# Substitutions in a nanobody designed against a Ferrimonas DUF2750 protein

The target is a DUF2750 domain-containing protein from Ferrimonas.

Target sequence: MINMNTVSDTVKRFVDATFEGRGFWGLTKGDEWVICDSAQFENADVLPLWSSESAAREHCVEEWEEYEVAMIPLEDFFEIWLNELNQDGVLIGCDWQLSLDGEEIDAMELAKLYQA

Starting nanobody, numbered sequentially along the chain: QVQLQESGGGLVQAGGSLRLSCAASGGISSLVRMAWFRQAPGKAREFAAGIYLRTGRTDYEDSVKGRFTISRDNAKNTMYLQMNSLKPEDTAVYYCAAGELTSDYKRNTVRLRFYWGKGTQVTVSS

Predicted structure:
């Protein structure tokens, strides 16, 4: 359970920016989305997402140079993605840096932060 | 499949230096990056330094920049971390990590899979 008073500033800014921008940006190649192993939790998958197109595009270098950015509309995230992410236990990486160091949050816990 | 073996940890006085090594073996041709992470007691594991294997480009956490240097010997499949001007705050278990791209056809995803070494202890006494 995540208390709004204990949510990191990074996650708060991510929530605000994705709400204002009406979506999340991820890395894709064709129909394939990038996921990563968690550096924090053994056997945990992370879907890294960015709050802006430009933030995500900074990652289209090195092993990702052939990749493109794609948006998950906010409504699609809640209506389509969330159930599968939660069922599979996939964490959300929030505005990660190139080192892939950053905040990871449970998808359902993240979704709760959008409830006004 | 990929095996990582760290060495070079130990006890050192503040201001001293250590050089860590990480030898990689197994199915290493598909690795795309390598890195050092560290974990101090009671803290989350954190990135310290990384290297992209295709280009040799490096990246560093701010707290170690200018003091640590990551490098790689392609002929030996070994990554190094030269740690200079060590501080007590650098005390941690240091883990070698390697990233591999794999496909996950069941989810239409491409995975950056991480392999981890067992870690090597670095202790910096004041």
């Amino acid at each position: 359970m995540i208390n709004m008073n204990t949510v990191s500033d990074t996650v708060k800014r991510f929530v605000d920016a994705t709400f204002e921008g009406r979506g999340f940006w991820g890395l894709t190649k064709g129909d394939e989305w990038v996921i990563c192993d968690s550096a924090q939790f053994e056997n945990a998958d992370v879907l890294p997402l960015w709050s802006s197109e430009s933030a995500a595009r900074e990652h289209c270098v090195e092993e990702w140079e052939e990749y493109e950015v794609a948006m998950i509309p906010l409504e699609d995230f809640f209506e389509i993605w969330l159930n599968e992410l939660n069922q599979d236990g996939v964490l959300i990486g929030c505005d990660w840096q190139l080192s892939l160091d950053g905040e990871e949050i449970d998808a359902m816990e993240l979704a709760k932060l959008y409830q006004a | 499949q990929v095996q990582l073996q760290e060495s070079g940890g130990g006890l050192v006085q503040a201001g001293g230096s250590l050089r860590l090594s990480c030898a990689a073996s197994g199915g290493i041709s598909s690795l795309v990056r390598m890195a050092w992470f560290r974990q101090a007691p009671g803290k989350a594991r954190e990135f310290a330094a990384g290297i992209y294997l295709r280009t040799g480009r490096t990246d560093y956490e701010d707290s170690v920049k200018g003091r640590f240097t990551i490098s790689r010997d392609n002929a030996k499949n070994t990554m190094y971390l030269q740690m200079n001007s060590l501080k007590p705050e650098d005390t941690a278990v240091y883990y070698c990590a390697a990233g591999e791209l794999t496909s996950d056809y069941k989810r239409n995803t491409v995975r950056l899979r991480f392999y981890w070494g067992k870690g090597t202890q670095v202790t910096v006494s004041s």

All structures and binding effects described here are computational predictions, not measurements.

1. The first trial substitutes Arg33→Asn in CDR1. The arginine forms a salt bridge with target Glu63, hydrogen-bonds to the backbone of target Leu98 and lies against target Leu100. Predicted affinity decreases sharply, and the starting design remains the running best. No reliable complex is obtained, but a short, neutral asparagine probably cannot span these partners.

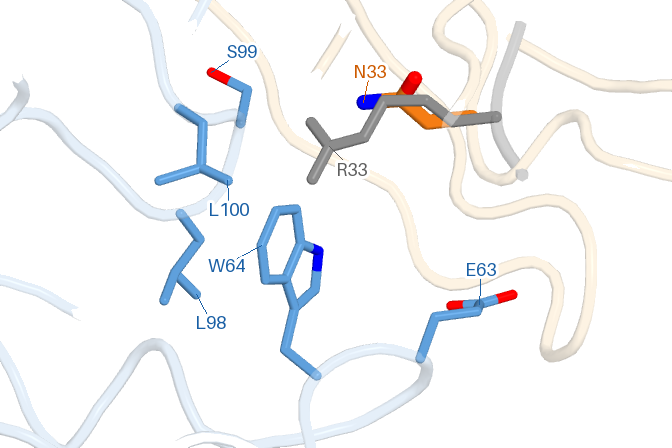
Arg33→Asn near target Glu63, Leu98 and Leu100, with the old side chain in gray, the new one in orange and target residues in blue. Each close-up shows one of several predicted models, with close polar atoms joined by dashes; only those that persist from model to model count as bonds in the text.

2. Val110→Tyr alters a CDR3 residue that touches target Glu32 and pairs its backbone with target Trp33 and Ile35. The variant is expected to be a weaker binder and is set aside. Tyrosine keeps these interactions and reaches target Lys29 and Tyr67, while binder Asn108 gains contacts with target Asp31 and Glu32. The added contacts do not explain the loss; the ring may fit poorly beside the paired strands.

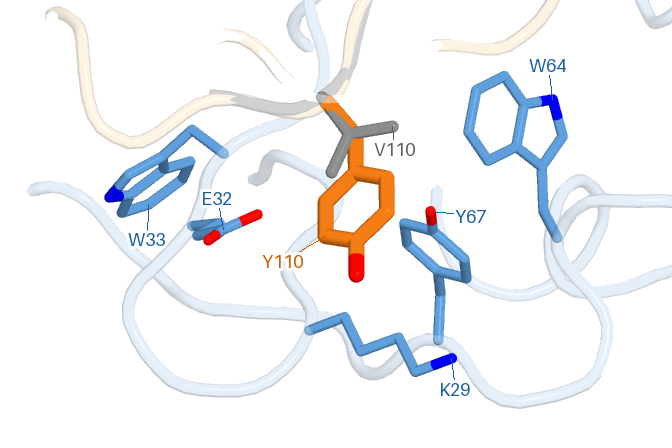
Val110→Tyr beside target Lys29, Glu32, Trp33 and Tyr67.

3. The neighbouring CDR3 threonine, which rests on target Ile35, is changed by Thr109→Val. Predicted affinity increases, and this design becomes the running best. Valine still rests on Ile35, although binder Leu112 loses contact with target Leu100. Exchanging a hydroxyl for a methyl group preserves the branched shape and probably gives the isoleucine a better nonpolar partner.

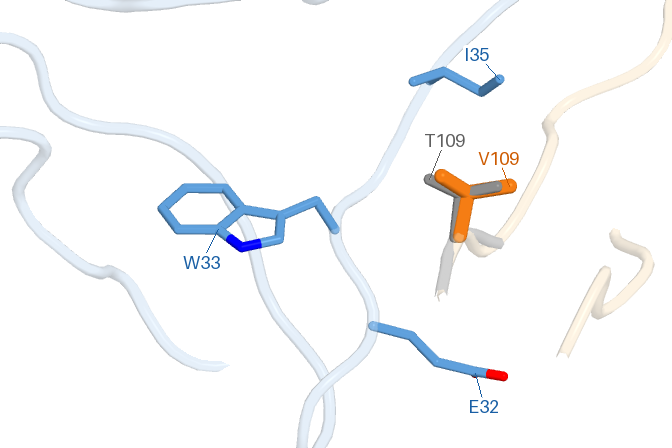
Thr109→Val with target Glu32, Trp33 and Ile35.

4. Arg33→Lys is made in the new running best, where the CDR1 arginine engages target Glu63, Leu98 and Leu100. The result is a predicted loss, so arginine stays. Lysine retains the salt bridge to Glu63 but neither the hydrogen bond to the Leu98 backbone nor the packing. Positive charge alone seems insufficient without the broad guanidinium group.

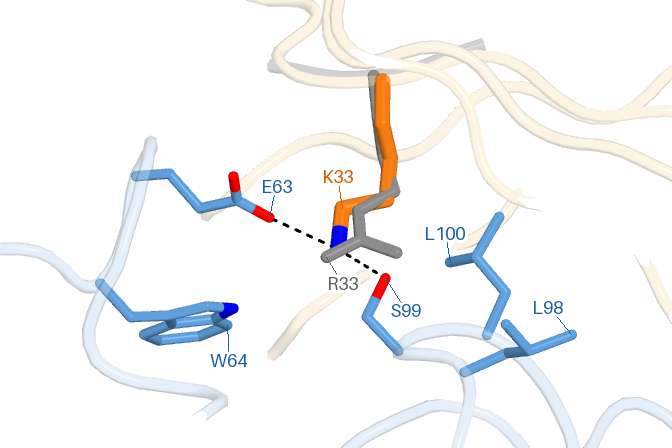
Arg33→Lys near target Glu63, Leu98 and Leu100.

5. Asp104→Lys reverses the charge of a CDR3 residue that has no persistent contact with the target. The substitution is predicted to be deleterious and is not kept. Lysine also finds no steady partner; binder Asn108 now touches target Asp31, and binder Phe37 leaves target Asp101. These shifts offer no clear explanation, though the aspartate may help to shape the loop.

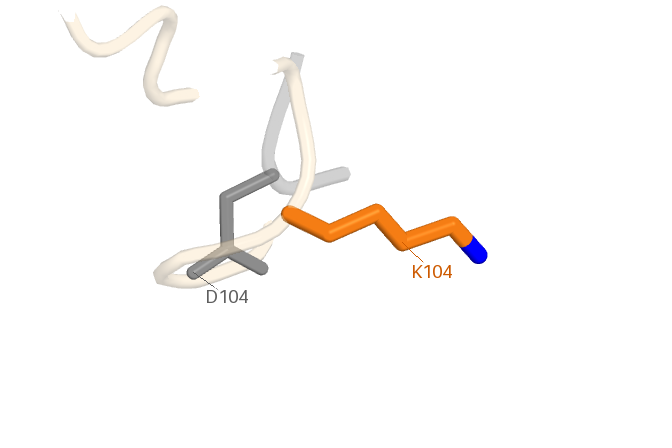
Asp104→Lys, with no target residue near enough to be drawn.

6. In CDR3, Phe114→His replaces a residue whose backbone hydrogen-bonds to target Asp37. A large predicted loss follows, and phenylalanine is retained. The variant cannot be placed on the target with confidence. Since histidine could make the same backbone bond, the larger, nonpolar ring may be needed to hold this end of the loop in position.

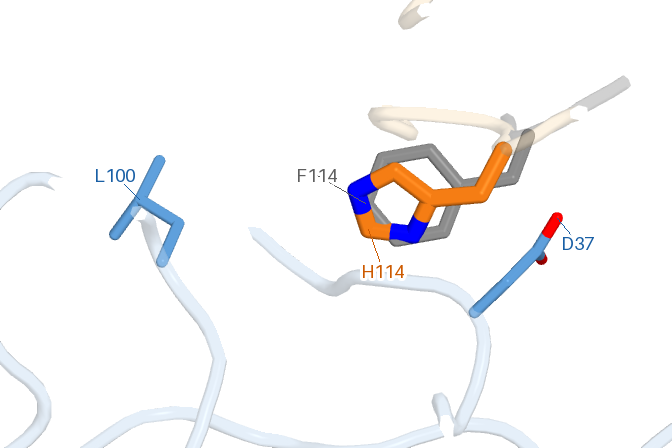
Phe114→His with target Asp37 and Leu100.

7. Val110→Met is the next substitution in CDR3. In the running best, this valine contacts target Glu32 and Tyr67 and shares backbone hydrogen bonds with target Trp33 and Ile35. Predicted affinity decreases, so valine stays. Methionine preserves all these contacts; binder Ser103 gains a hydrogen bond to Glu32, and binder Phe37 loses target Asp101. Taken with the tyrosine result, this suggests a preference for a compact, β-branched residue, which suits an extended strand.

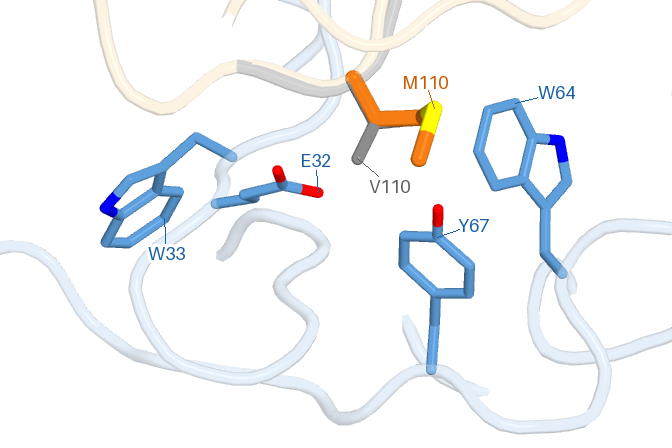
Val110→Met beside target Glu32, Trp33, Trp64 and Tyr67.

8. Tyr52→Leu changes a CDR2 residue that lies against target Glu62 and Glu63. The variant is expected to be a much weaker binder, and the running best is unchanged. No dependable pose emerges, so the cause is uncertain. Leucine lacks both the flat ring and the hydroxyl of tyrosine, and either could matter beside these glutamates.

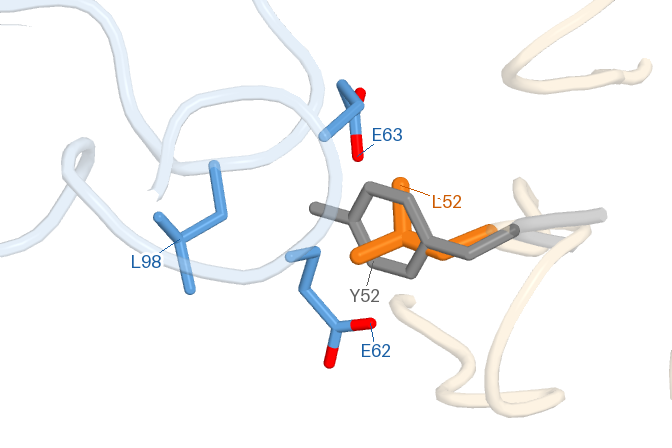
Tyr52→Leu near target Glu62, Glu63 and Leu98.

9. The CDR3 leucine replaced in Leu112→Trp pairs its backbone with target Ile35 and Asp37 and nestles against target Cys36 and Trp64. Predicted affinity falls steeply, and the substitution is dropped. The binding mode can no longer be modelled reliably. An indole is probably too bulky for this space and may push the paired backbones apart.

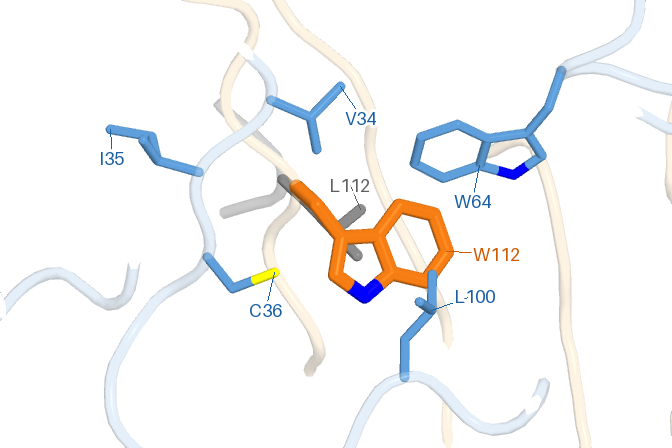
Leu112→Trp among target Val34, Ile35, Cys36, Trp64 and Leu100.

10. Val109→Ile lengthens the CDR3 side chain that sits on target Ile35. The change is predicted to be neutral, and valine is carried forward. Isoleucine keeps the contact, while binder Arg111 loses its packing on Ile35 and binder Phe37 parts from target Asp101. Either branched, nonpolar residue appears adequate, with no evident benefit from the extra carbon.

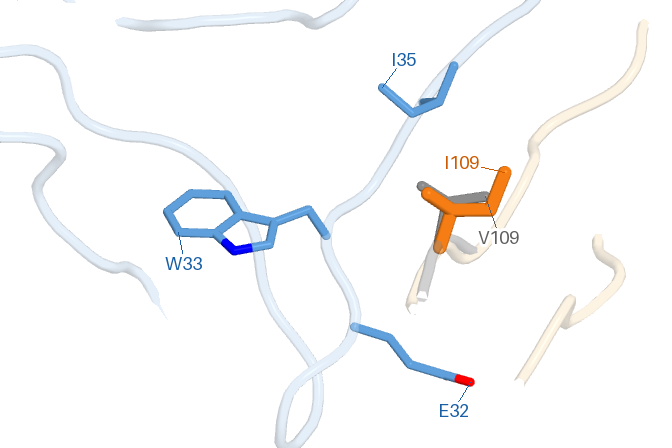
Val109→Ile with target Glu32, Trp33 and Ile35.

11. Asn108→Asp places a negative charge on a CDR3 residue that is hydrogen-bonded, backbone to backbone, to target Trp33. Predicted affinity is essentially unchanged, and asparagine stays. Aspartate makes the same bond. The position probably contributes mainly through its backbone, which would explain why the charge is tolerated near target Asp31 and Glu32.

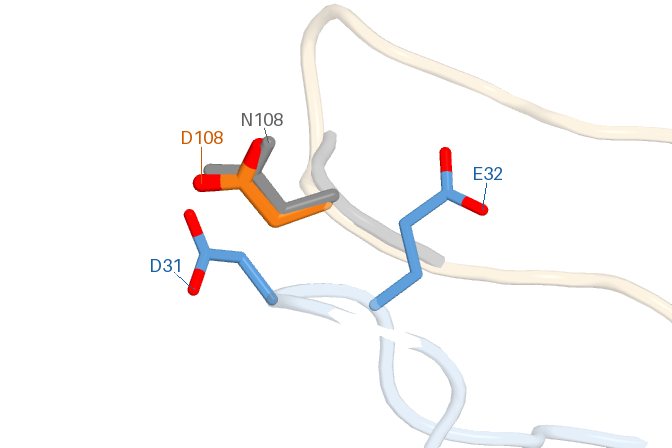
Asn108→Asp near target Asp31 and Glu32.

12. Tyr105→Arg replaces a CDR3 residue that only grazes target Glu32. There is a predicted gain, and the variant becomes the running best. Arginine likewise makes only marginal contact, while binder Ser103 gains a hydrogen bond to Glu32 and binder Phe37 loses target Asp101. Both shifts also accompanied the predicted loss in trial 7, so longer-range attraction to this acidic patch is a more plausible cause.

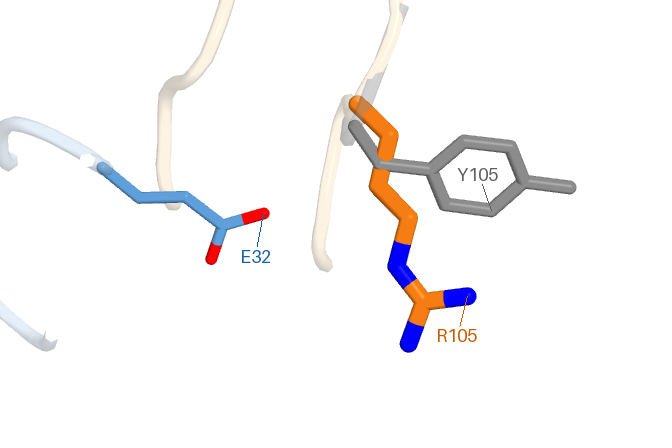
Tyr105→Arg beside target Glu32.

13. In CDR2, Asp59→Ile exchanges a residue that lightly brushes target Ser99. Predicted affinity increases greatly, and this design takes over as the running best. Isoleucine packs against target Leu98, binder Phe37 regains target Asp101, and binder Arg54 now lies against target Glu62. The substitution probably helps both by supplying a hydrophobic partner for Leu98 and by removing a negative charge that faces an acidic target.

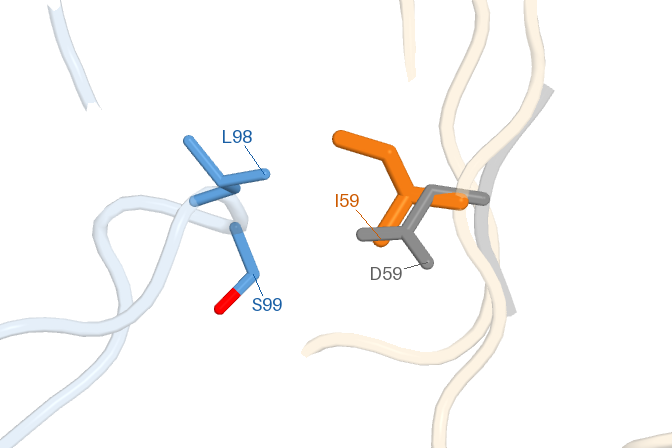
Asp59→Ile with target Leu98 and Ser99.

14. Arg33→Lys is tried again, now alongside Arg105 and Ile59, with the CDR1 arginine still contacting target Glu63, Leu98 and Leu100. The substitution is predicted to be strongly deleterious and is rejected. Lysine again keeps only the Glu63 salt bridge; binder Arg111 gains a salt bridge with target Asp37, and binder Arg54 loses its packing on target Glu62. The repeated result supports a specific role for arginine in reaching Leu98 and Leu100.

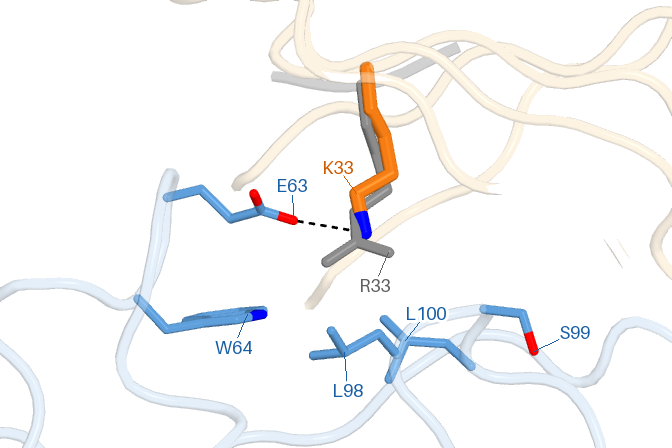
Arg33→Lys near target Glu63, Trp64, Leu98 and Leu100.

15. Tyr52→Phe removes the hydroxyl from the CDR2 ring that rests on target Glu62 and Glu63. The variant is expected to bind about as well as the running best, which keeps its tyrosine. Phenylalanine maintains both contacts, binder Ile59 additionally touches target Ser99, and binder Arg111 forms a salt bridge with target Asp37. Set against the leucine result, this points to the aromatic ring as the important feature.

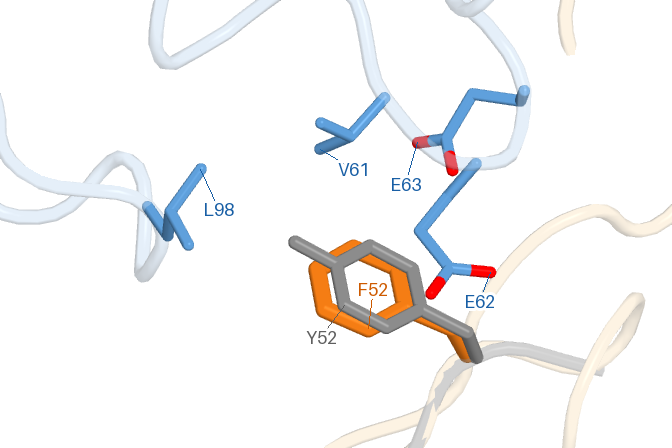
Tyr52→Phe near target Val61, Glu62, Glu63 and Leu98.

16. Arg111→Gly removes a CDR3 side chain that lies across target Ile35 and forms a salt bridge with target Asp45. Predicted affinity decreases markedly, so arginine is kept. Glycine hardly reaches Ile35, and the salt bridge is gone. Binder Val110 and Phe114 pick up target Val34 and Ala39, respectively, while binder Arg54 and Leu101 lose packing on target Glu62 and Trp64. Lost charge, lost packing and a more flexible backbone may all contribute.

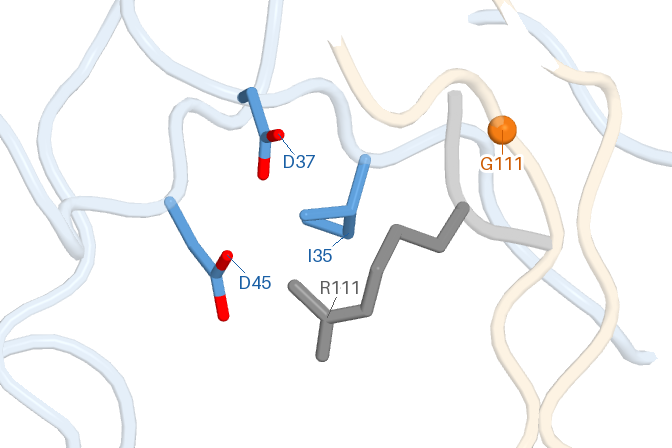
Arg111→Gly with target Ile35, Asp37 and Asp45.

The best design overall is that of trial 13, which carries Thr109→Val, Tyr105→Arg and Asp59→Ile. Its interface is modelled with confidence, and it is expected to be a much stronger binder than the starting nanobody.

Final sequence: QVQLQESGGGLVQAGGSLRLSCAASGGISSLVRMAWFRQAPGKAREFAAGIYLRTGRTIYEDSVKGRFTISRDNAKNTMYLQMNSLKPEDTAVYYCAAGELTSDRKRNVVRLRFYWGKGTQVTVSS

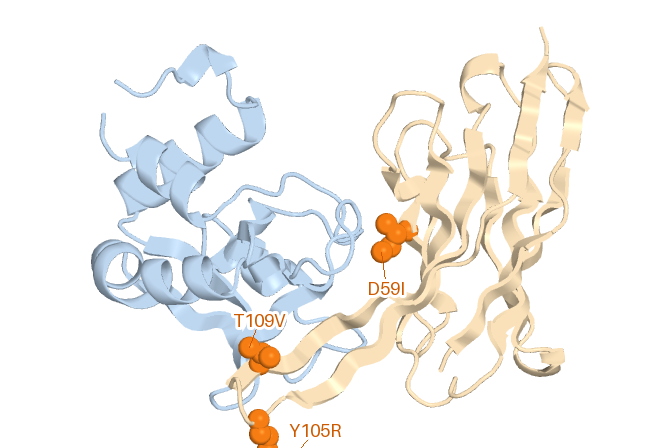
The final complex, with the target in pale blue, the binder in pale orange and the side chains that differ from the start as orange spheres.

Against this target, the predictions favor a CDR3 whose backbone, from binder residues 108 to 114, pairs with the target strand running from Trp33 to Asp37. Along this stretch they favor valine or isoleucine at 109, a compact valine at 110, arginine at 111 to reach target Ile35 and Asp45, leucine at 112 against target Cys36 and Trp64, and phenylalanine at 114. Position 108 accepts asparagine or aspartate.

Outside this stretch, the predictions favor arginine at binder position 33 to link target Glu63 with Leu98 and Leu100, an aromatic ring at 52 against target Glu62 and Glu63, a hydrophobic isoleucine at 59 on target Leu98, and arginine over tyrosine at 105. Binder Arg54, Arg57 and Arg107 also form modelled salt bridges with the acidic surface, although they remain untested. The changes to avoid are bulkier residues at 110 or 112, lysine or asparagine at 33, leucine at 52, glycine at 111 and histidine at 114. Positive charge is not predicted to help everywhere: lysine at 104, which has no steady target partner, is disfavored.